Side chains at a nanobody interface with Head Tail Connector Protein

The binder covers a mostly helical surface of Head Tail Connector Protein, where leucine, valine and methionine side chains lie among polar and charged ones. It is a 116-residue nanobody, numbered sequentially rather than by an antibody scheme. All structures and binding outcomes here are computed, not measured.

Target sequence: MLEEIKNYLNITWEDEDIDNKLKSLIEQSKQSIKNLMGADIDFTKNLEMKELLFNRVRYAYNNAIEYFESNFAHEILRLQLQEGVKKLEK

Starting binder: QLQLVESGGGLVQAGGSLRLSCTASGSTFHMGWFRQGPGKEREFVAVISWSGSSTLYVDSVKGRFTISRDNAKNTLYLQMNSLKSEDTAVYYCAANSRSNLRFAYWGKGTRVTVSS

The two are predicted to dock like this:
Amino acid sequence: MLEEIKNYLNITWEDEDIDNKLKSLIEQSKQSIKNLMGADIDFTKNLEMKELLFNRVRYAYNNAIEYFESNFAHEILRLQLQEGVKKLEK
Amino acid sequence: QLQLVESGGGLVQAGGSLRLSCTASGSTFHMGWFRQGPGKEREFVAVISWSGSSTLYVDSVKGRFTISRDNAKNTLYLQMNSLKSEDTAVYYCAANSRSNLRFAYWGKGTRVTVSS
């Protein structure tokens, strides 16, 4: 996942400080999205949730995290609805 | 105890319309309509976000059914147009809460029968 996010952000060089910062932002973003969904999320299997994760990391990395939820409000609500429906299909 | 009470079910001919209502006794977050046809498992029909700004529909009802809500009245609606015999089912109102996005609150259902 780290290498995928580095490609997403156009980071093509090795830098331990950047890697450590991105690892921390990845874990923070995973927890934030799990809280928003009220559920445990497998970001390796759910491609829509993975895309949302990448966008949150991008916003946080670019010092714009305060805009993330408002800019993705419709997507967050749609994913919340999908999670609720998935739990009934079993 | 949150209570959900459906109304508006009945017998209708194919091609006809019905409007279902569901009144909640208190605050709800996301809400939806689910149905169970004869000999089938319960399936999702339509869900709507707490503000009404986001909706999802099962493919078989897209363009025919419209979900809406009036939060001032604590009421959920399903406008069902161009009804087909395959739409025959018991329709359930469901809701969740902000703290638990599982649809854990259910009404007793309202029966819709579509005759050919």
């Amino acid at each position: 996942m780290l290498e995928e996010i580095k490609n997403y952000l156009n980071i093509t060089w090795e830098d331990e400080d950047i890697d450590n910062k991105l690892k921390s932002l990845i874990e923070q973003s995973k927890q934030s999205i799990k809280n928003l969904m009220g559920a445990d999320i497998d970001f390796t299997k759910n491609l829509e949730m993975k895309e949302l994760l990448f966008n949150r990391v991008r916003y946080a990395y670019n010092n714009a995290i305060e805009y993330f939820e408002s800019n993705f409000a419709h997507e967050i609500l749609r994913l919340q609805l999908q999670e609720g429906v998935k739990k009934l299909e079993k | 105890q949150l209570q959900l009470v459906e109304s508006g079910g009945g017998l209708v001919q194919a091609g006809g319309s019905l409007r279902l209502s569901c009144t909640a006794s208190g605050s709800t977050f996301h809400m939806g309509w689910f149905r169970q046809g004869p000999g089938k498992e319960r399936e999702f029909v339509a869900v709507i976000s707490w503000s009404g700004s986001s909706t999802l529909y099962v493919d078989s009802v897209k363009g025919r059914f419209t979900i809406s809500r009036d939060n001032a009245k604590n009421t959920l609606y399903l406008q069902m147009n161009s009804l087909k015999s395959e739409d025959t089912a018991v329709y359930y109102c469901a809701a969740n809460s902000r703290s638990n996005l599982r649809f854990a609150y259910w009404g007793k259902g309202t029966r819709v029968t579509v005759s050919s």

In the starting design, which is the first running best, binder His30 hydrogen-bonds to target Gln80 and joins binder Val47 and Leu56 around target Leu81. Binder Phe44, Phe103, Phe34 and Trp106 together cover target Gly84, Val85 and Leu88.

Problem: Does p.Val47Ile/p.Trp50Tyr leave the target bound more firmly, less firmly or as firmly as the running best does?

Solution: Less firmly, by prediction. Binder Val47 rests against target Leu81 and Val85, while binder Trp50 only grazes target Leu77. The variant has no reliable modelled placement, and neither mutation can be blamed alone.

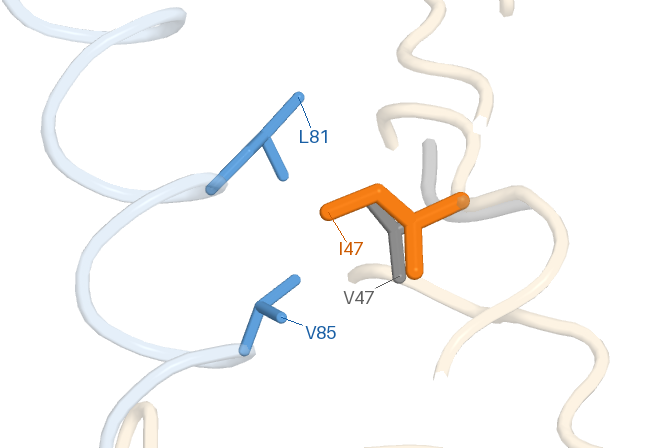
The p.Val47Ile site, with the old side chain gray, the new one orange, and target Leu81 and Val85 blue. Only one of the repeated predictions is pictured each time, with dashes for its possible hydrogen bonds; the discussion ignores those that don't recur across predictions.

Problem: Is p.Phe103Leu a gain or a loss for binding?

Solution: A predicted loss. In the binder's third binding loop, Phe103 lies over target Gly84. Glycine leaves room on a helix that a broad ring may fill better than leucine, although the variant's own contacts are uncertain.

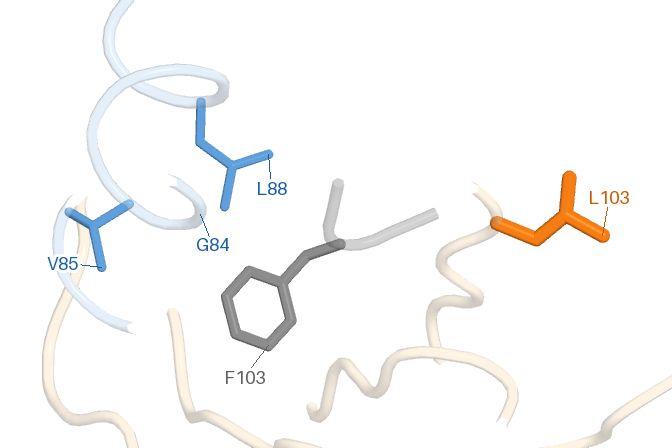
The p.Phe103Leu variant overlaid on the earlier pose, beside target Gly84, Val85 and Leu88.

Problem: Classify p.His30Asn as affinity-enhancing, affinity-reducing or neutral.

Solution: Affinity-reducing, as computed. His30, in the binder's first loop, both hydrogen-bonds to target Gln80 and leans on target Leu81. Asparagine can form hydrogen bonds but may be too small to do both jobs, and no dependable pose emerges.

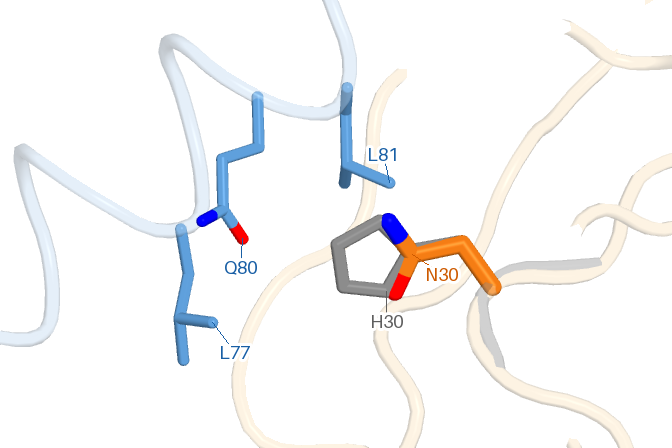
The p.His30Asn variant overlaid on the earlier pose, beside target Leu77, Gln80 and Leu81.

Problem: Estimate whether p.Leu56Tyr strengthens, weakens or preserves binding.

Solution: It weakens binding, by this estimate. Binder Leu56 nestles among target Arg78, Leu81 and Gln82. Tyrosine's longer, rigid side chain plausibly fits that space poorly, though the variant cannot be placed with confidence.

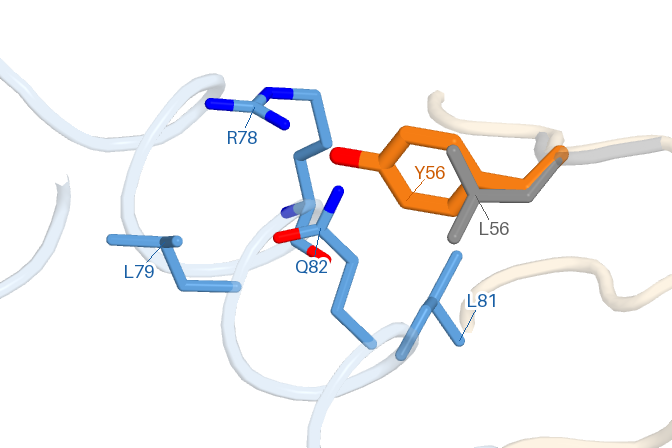
The p.Leu56Tyr variant overlaid on the earlier pose, beside target Arg78, Leu81 and Gln82.

Problem: Evaluate p.Ser51Asp/p.Leu101Ile: better binder, worse binder or equivalent?

Solution: A better binder, by prediction, and both mutations enter the running best. Binder residue 51 skims target Leu77 before and after. Binder Leu101 meets target Met37 and Gln80, whereas isoleucine meets Met37, Glu83 and Gly84. Branching nearer the backbone may suit this patch, but the comparison cannot divide the credit between the mutations.

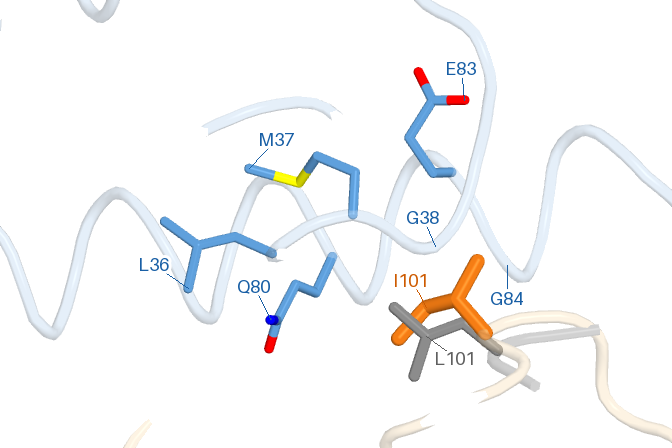
The p.Leu101Ile site with target Met37, Gln80, Glu83 and Gly84.

Problem: Is p.Phe29Leu good or bad news for binding?

Solution: Very bad news for predicted binding. Binder Phe29, in the first loop, presses against target Gln80. Leucine keeps the hydrophobic character yet yields no trustworthy pose, suggesting that the ring matters for this contact or for the loop's shape.

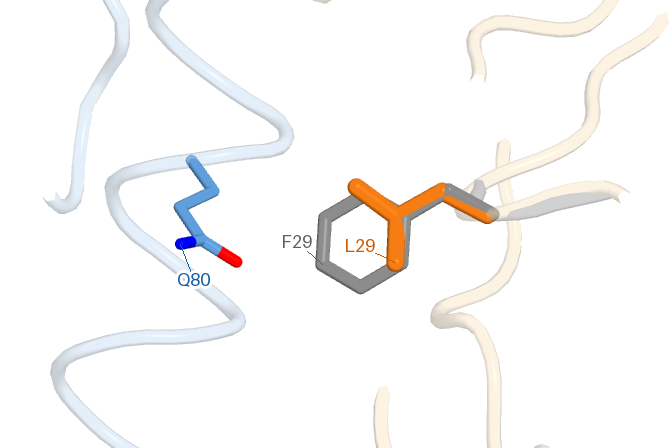
The p.Phe29Leu variant overlaid on the earlier pose, beside target Gln80.

Problem: How firmly does p.Ser53Ile hold the target, compared with the running best?

Solution: Less firmly, as modelled. Ser53, in the binder's second loop, brushes target His74 and Leu77, and isoleucine settles against His74. The closer contact does not explain the loss.

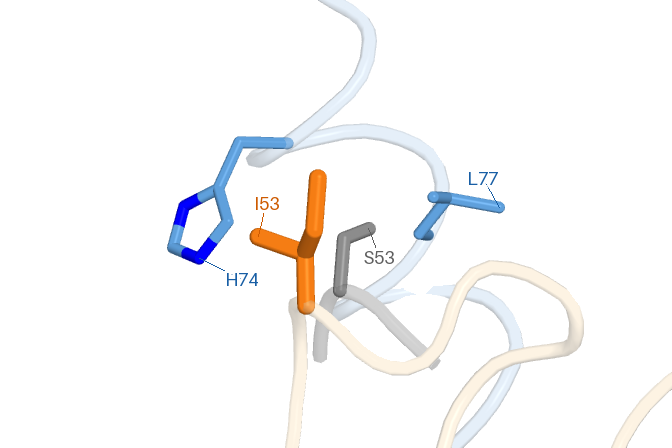
The p.Ser53Ile site with target His74 and Leu77.

Problem: Would you call p.Ile101Arg a gain or a loss for binding?

Solution: A large predicted loss. Binder Ile101 sits against target Met37, Glu83 and Gly84, while the arginine variant has no reliable placement. Despite the nearby glutamate, a long, charged side chain probably suits the methionine patch poorly.

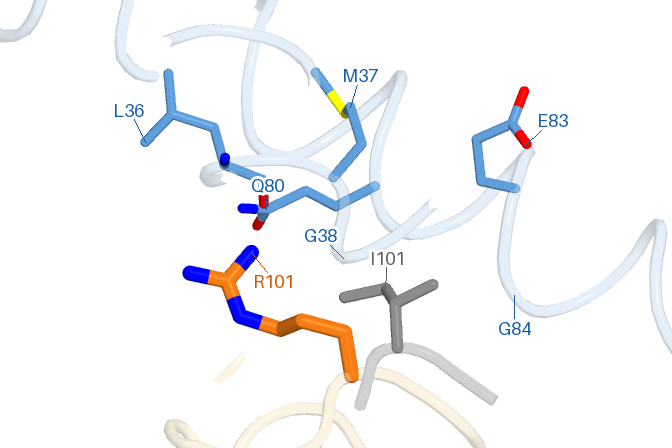
The p.Ile101Arg variant overlaid on the earlier pose, beside target Met37, Glu83 and Gly84.

Problem: Is p.His30Ile/p.Phe103Tyr affinity-enhancing, affinity-reducing or neutral?

Solution: Strongly affinity-reducing, by prediction. Isoleucine cannot reproduce the side-chain hydrogen bond from binder His30 to target Gln80, and tyrosine adds a hydroxyl to the ring covering target Gly84. The missing bond is a plausible cause, but the pose is uncertain and neither mutation is isolated.

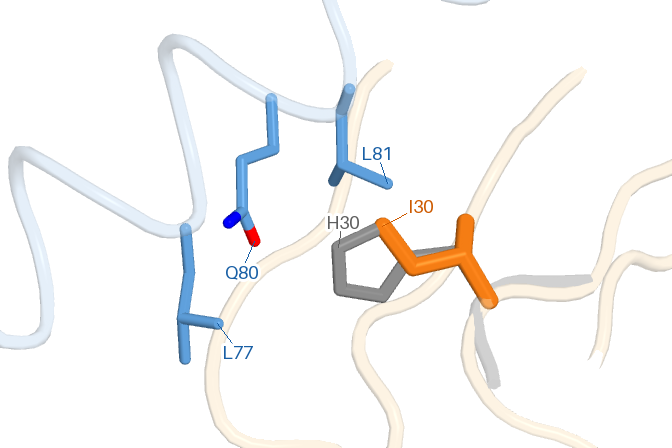
The p.His30Ile mutation overlaid on the earlier pose, beside target Leu77, Gln80 and Leu81.

Problem: By your best estimate, does p.Val47Ile/p.Phe103Leu strengthen, weaken or preserve binding?

Solution: It greatly weakens computed binding. The variant adds bulk where binder Val47 meets target Leu81 and Val85, removes the ring over target Gly84, and has no convincing pose. Leucine at binder position 103 is unfavorable alone in the starting design, but the share due to Ile47 remains unknown.

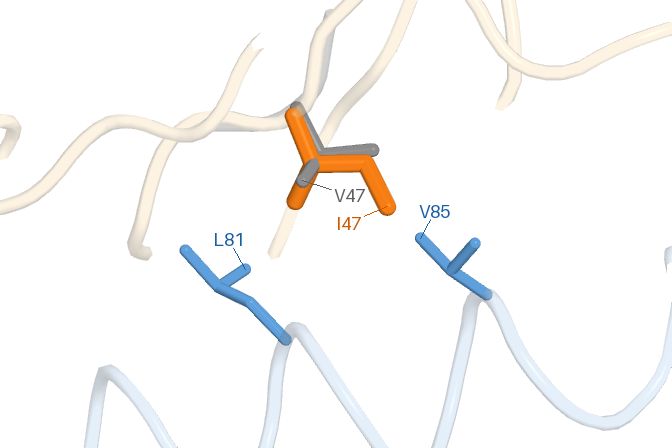
The p.Val47Ile mutation overlaid on the earlier pose, beside target Leu81 and Val85.

Problem: Evaluate p.Ser53Gly/p.Phe103Tyr: better, worse or equivalent?

Solution: About equivalent in predicted binding, so the running best stands. Binder Tyr103 still covers target Gly84, consistent with a preference for a ring there. Binder Gly53 keeps only a faint contact with target His74, which gains a hydrogen bond from binder Ser54. The mutations may each be harmless or may offset one another.

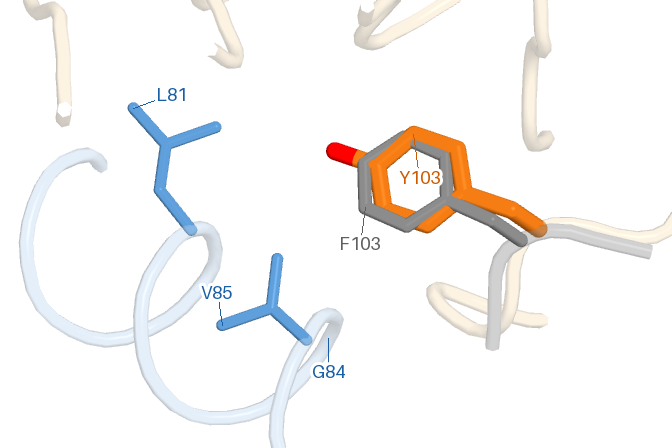
The p.Phe103Tyr site with target Leu81, Gly84 and Val85.

Problem: Does p.His30Lys bring good or bad news for binding?

Solution: Very bad news, as computed. Flexible, charged lysine replaces the binder ring that engages target Gln80 and Leu81, and no credible pose results. All the replacements tried here fit the inference that this site needs histidine's combination of flat shape and hydrogen bonding.

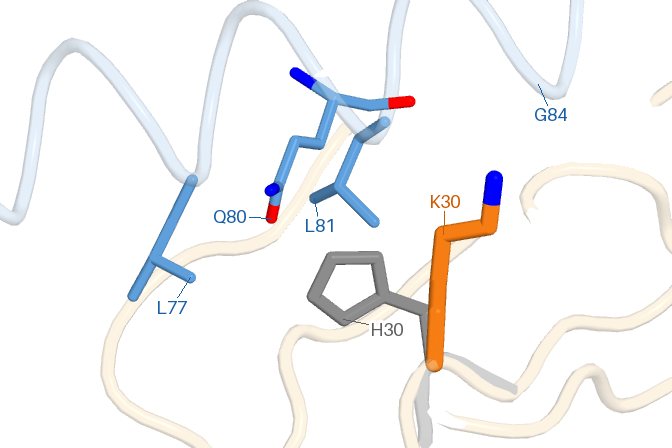
The p.His30Lys variant overlaid on the earlier pose, beside target Leu77, Gln80, Leu81 and Gly84.

Problem: With p.Ser54Ile, is the target bound more firmly, less firmly or just as firmly?

Solution: More firmly, by prediction, making this the running best. In the binder's second loop, Ser54 only just reaches target His74, Leu77, Arg78 and Leu81, whereas isoleucine fits snugly against them. The larger nonpolar side chain probably fills space beside the leucines that serine leaves open.

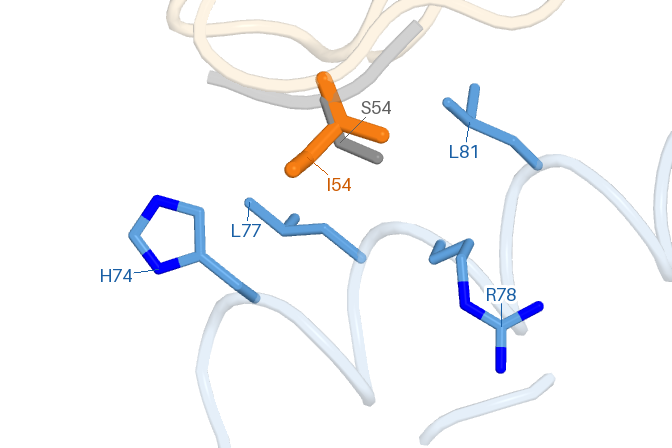
The p.Ser54Ile site with target His74, Leu77, Arg78 and Leu81.

Problem: Does p.Asn96Met amount to a gain or a loss for binding?

Solution: A predicted gain, and it is carried forward. Binder Asn96 has no persistent target contact, and methionine only grazes target Gln80 and Gly84. Elsewhere, target Lys87 gains a hydrogen bond to the backbone of binder Ile101, although it also comes near the like charge of binder Arg102. Methionine may act indirectly, by adjusting the third loop.

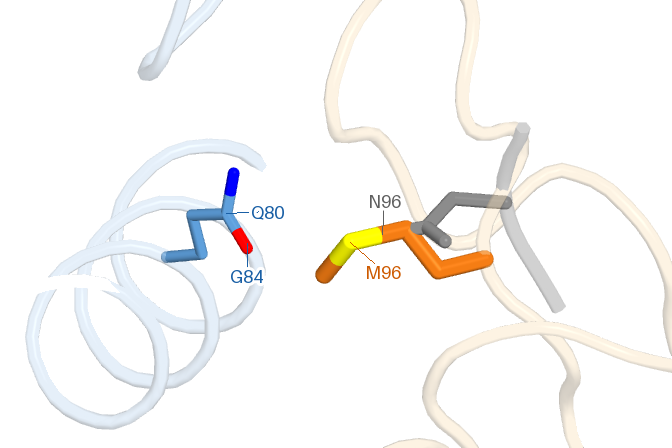
The p.Asn96Met site with target Gln80 and Gly84.

Problem: Classify p.Asp51Phe as enhancing, reducing or maintaining affinity.

Solution: It sharply reduces predicted affinity. The light contact between binder Asp51 and target Leu77 disappears, and binder Ser49 also loses its packing against that leucine. A bulky hydrophobic ring with no steady partner may disturb the second loop.

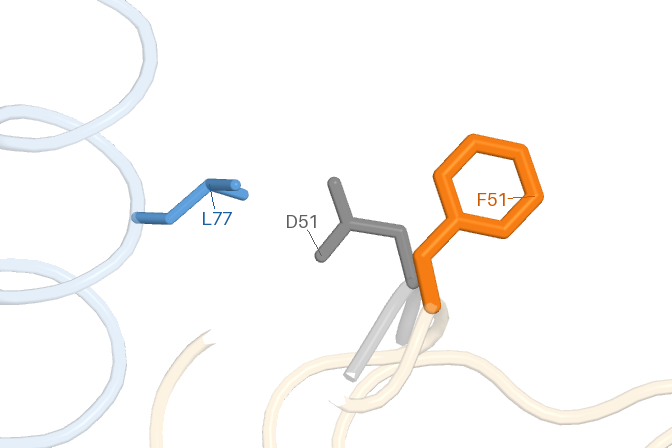
The p.Asp51Phe site with target Leu77.

Problem: Would you expect p.Asp51Ser to strengthen, weaken or preserve binding?

Solution: It weakens binding, by this estimate. Restoring serine removes the faint contact with target Leu77, and binder Arg102 no longer holds its charge close to target Lys87. These changes do not readily explain the loss, but the reversal shows that aspartate itself contributes in this design.

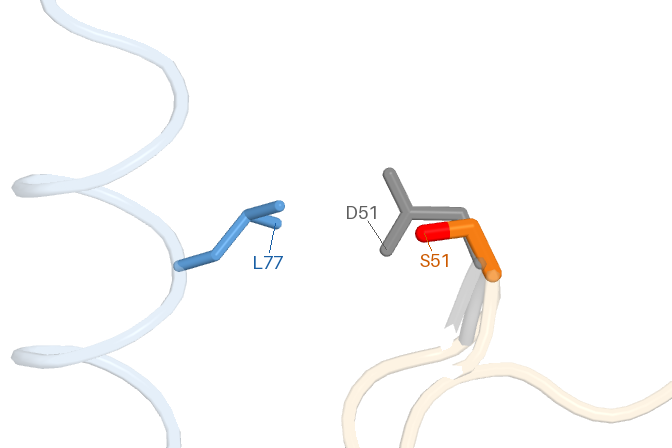
The p.Asp51Ser site with target Leu77.

Problem: Evaluate p.Ile101Trp: better binder, worse binder or equivalent?

Solution: A far worse binder, as modelled. In the running best, binder Ile101 now lies against target Met37 and Gln80, with its backbone hydrogen-bonded to target Lys87. Tryptophan keeps all of this and adds target Gly38, so the contacts leave the loss unexplained. Crowding by the large ring is one possibility.

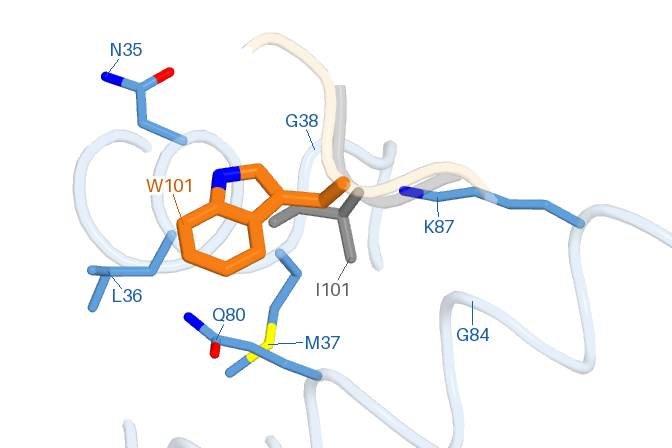
The p.Ile101Trp site with target Met37, Gly38, Gln80 and Lys87.

Problem: Is p.Arg102Gln good or bad news for binding?

Solution: Neither, by prediction, and the running best keeps arginine. Glutamine removes the binder's positive charge near target Lys87 while still resting against it, and binder Ile101 gains contact with target Gly38. Any repulsion is presumably mild, or its relief is offset elsewhere.

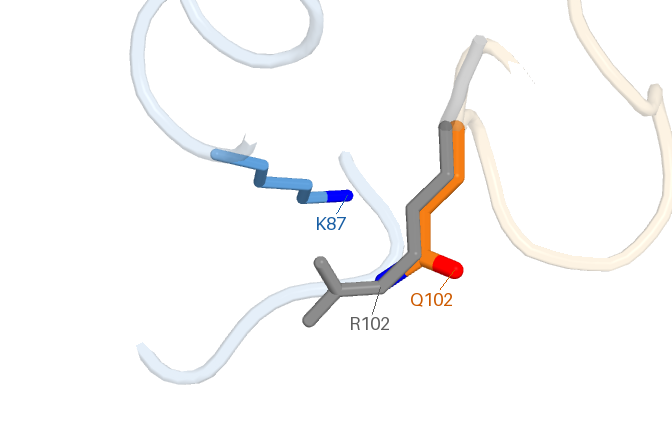
The p.Arg102Gln site with target Lys87.

The overall best design is p.Ser51Asp/p.Ser54Ile/p.Asn96Met/p.Leu101Ile. It is predicted to bind far better than the start, and its interface is modelled with confidence.

Final binder: QLQLVESGGGLVQAGGSLRLSCTASGSTFHMGWFRQGPGKEREFVAVISWDGSITLYVDSVKGRFTISRDNAKNTLYLQMNSLKSEDTAVYYCAAMSRSNIRFAYWGKGTRVTVSS

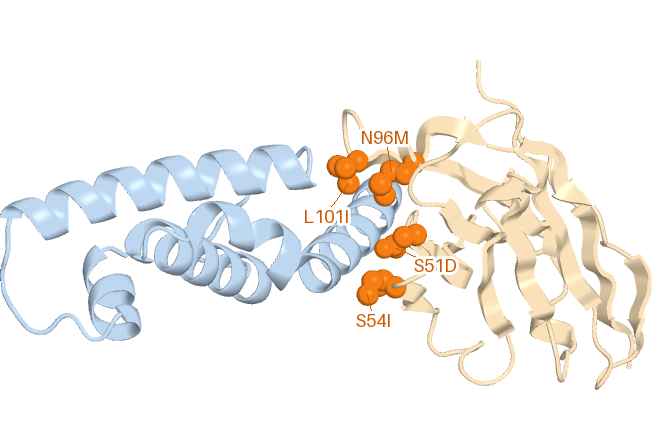
The final complex, with the target pale blue, the binder pale orange and side chains that differ from the start as orange spheres.

Against this target, the predictions favor closely fitted, largely hydrophobic packing along the helix from His74 to Leu88, together with a hydrogen bond from binder His30 to target Gln80. Target Leu81 is best surrounded by that histidine and the binder's aliphatic Val47, Ile54 and Leu56. Aromatic rings are preferred at binder position 29, beside target Gln80, and position 103, over target Gly84. Binder Phe34, Phe44 and Trp106 cover target Val85 and Leu88, though no variant tests them.

In the binder's loops, the predictions also favor a medium-sized hydrophobic residue at 101 against target Met37, with aspartate at 51 and methionine at 96 despite their sparse contacts. Position 102 accepts arginine or glutamine. The binder changes to avoid are replacing His30, trading the rings at 29 or 103 for leucine, and placing phenylalanine at 51, isoleucine at 53, tyrosine at 56, or arginine or tryptophan at 101.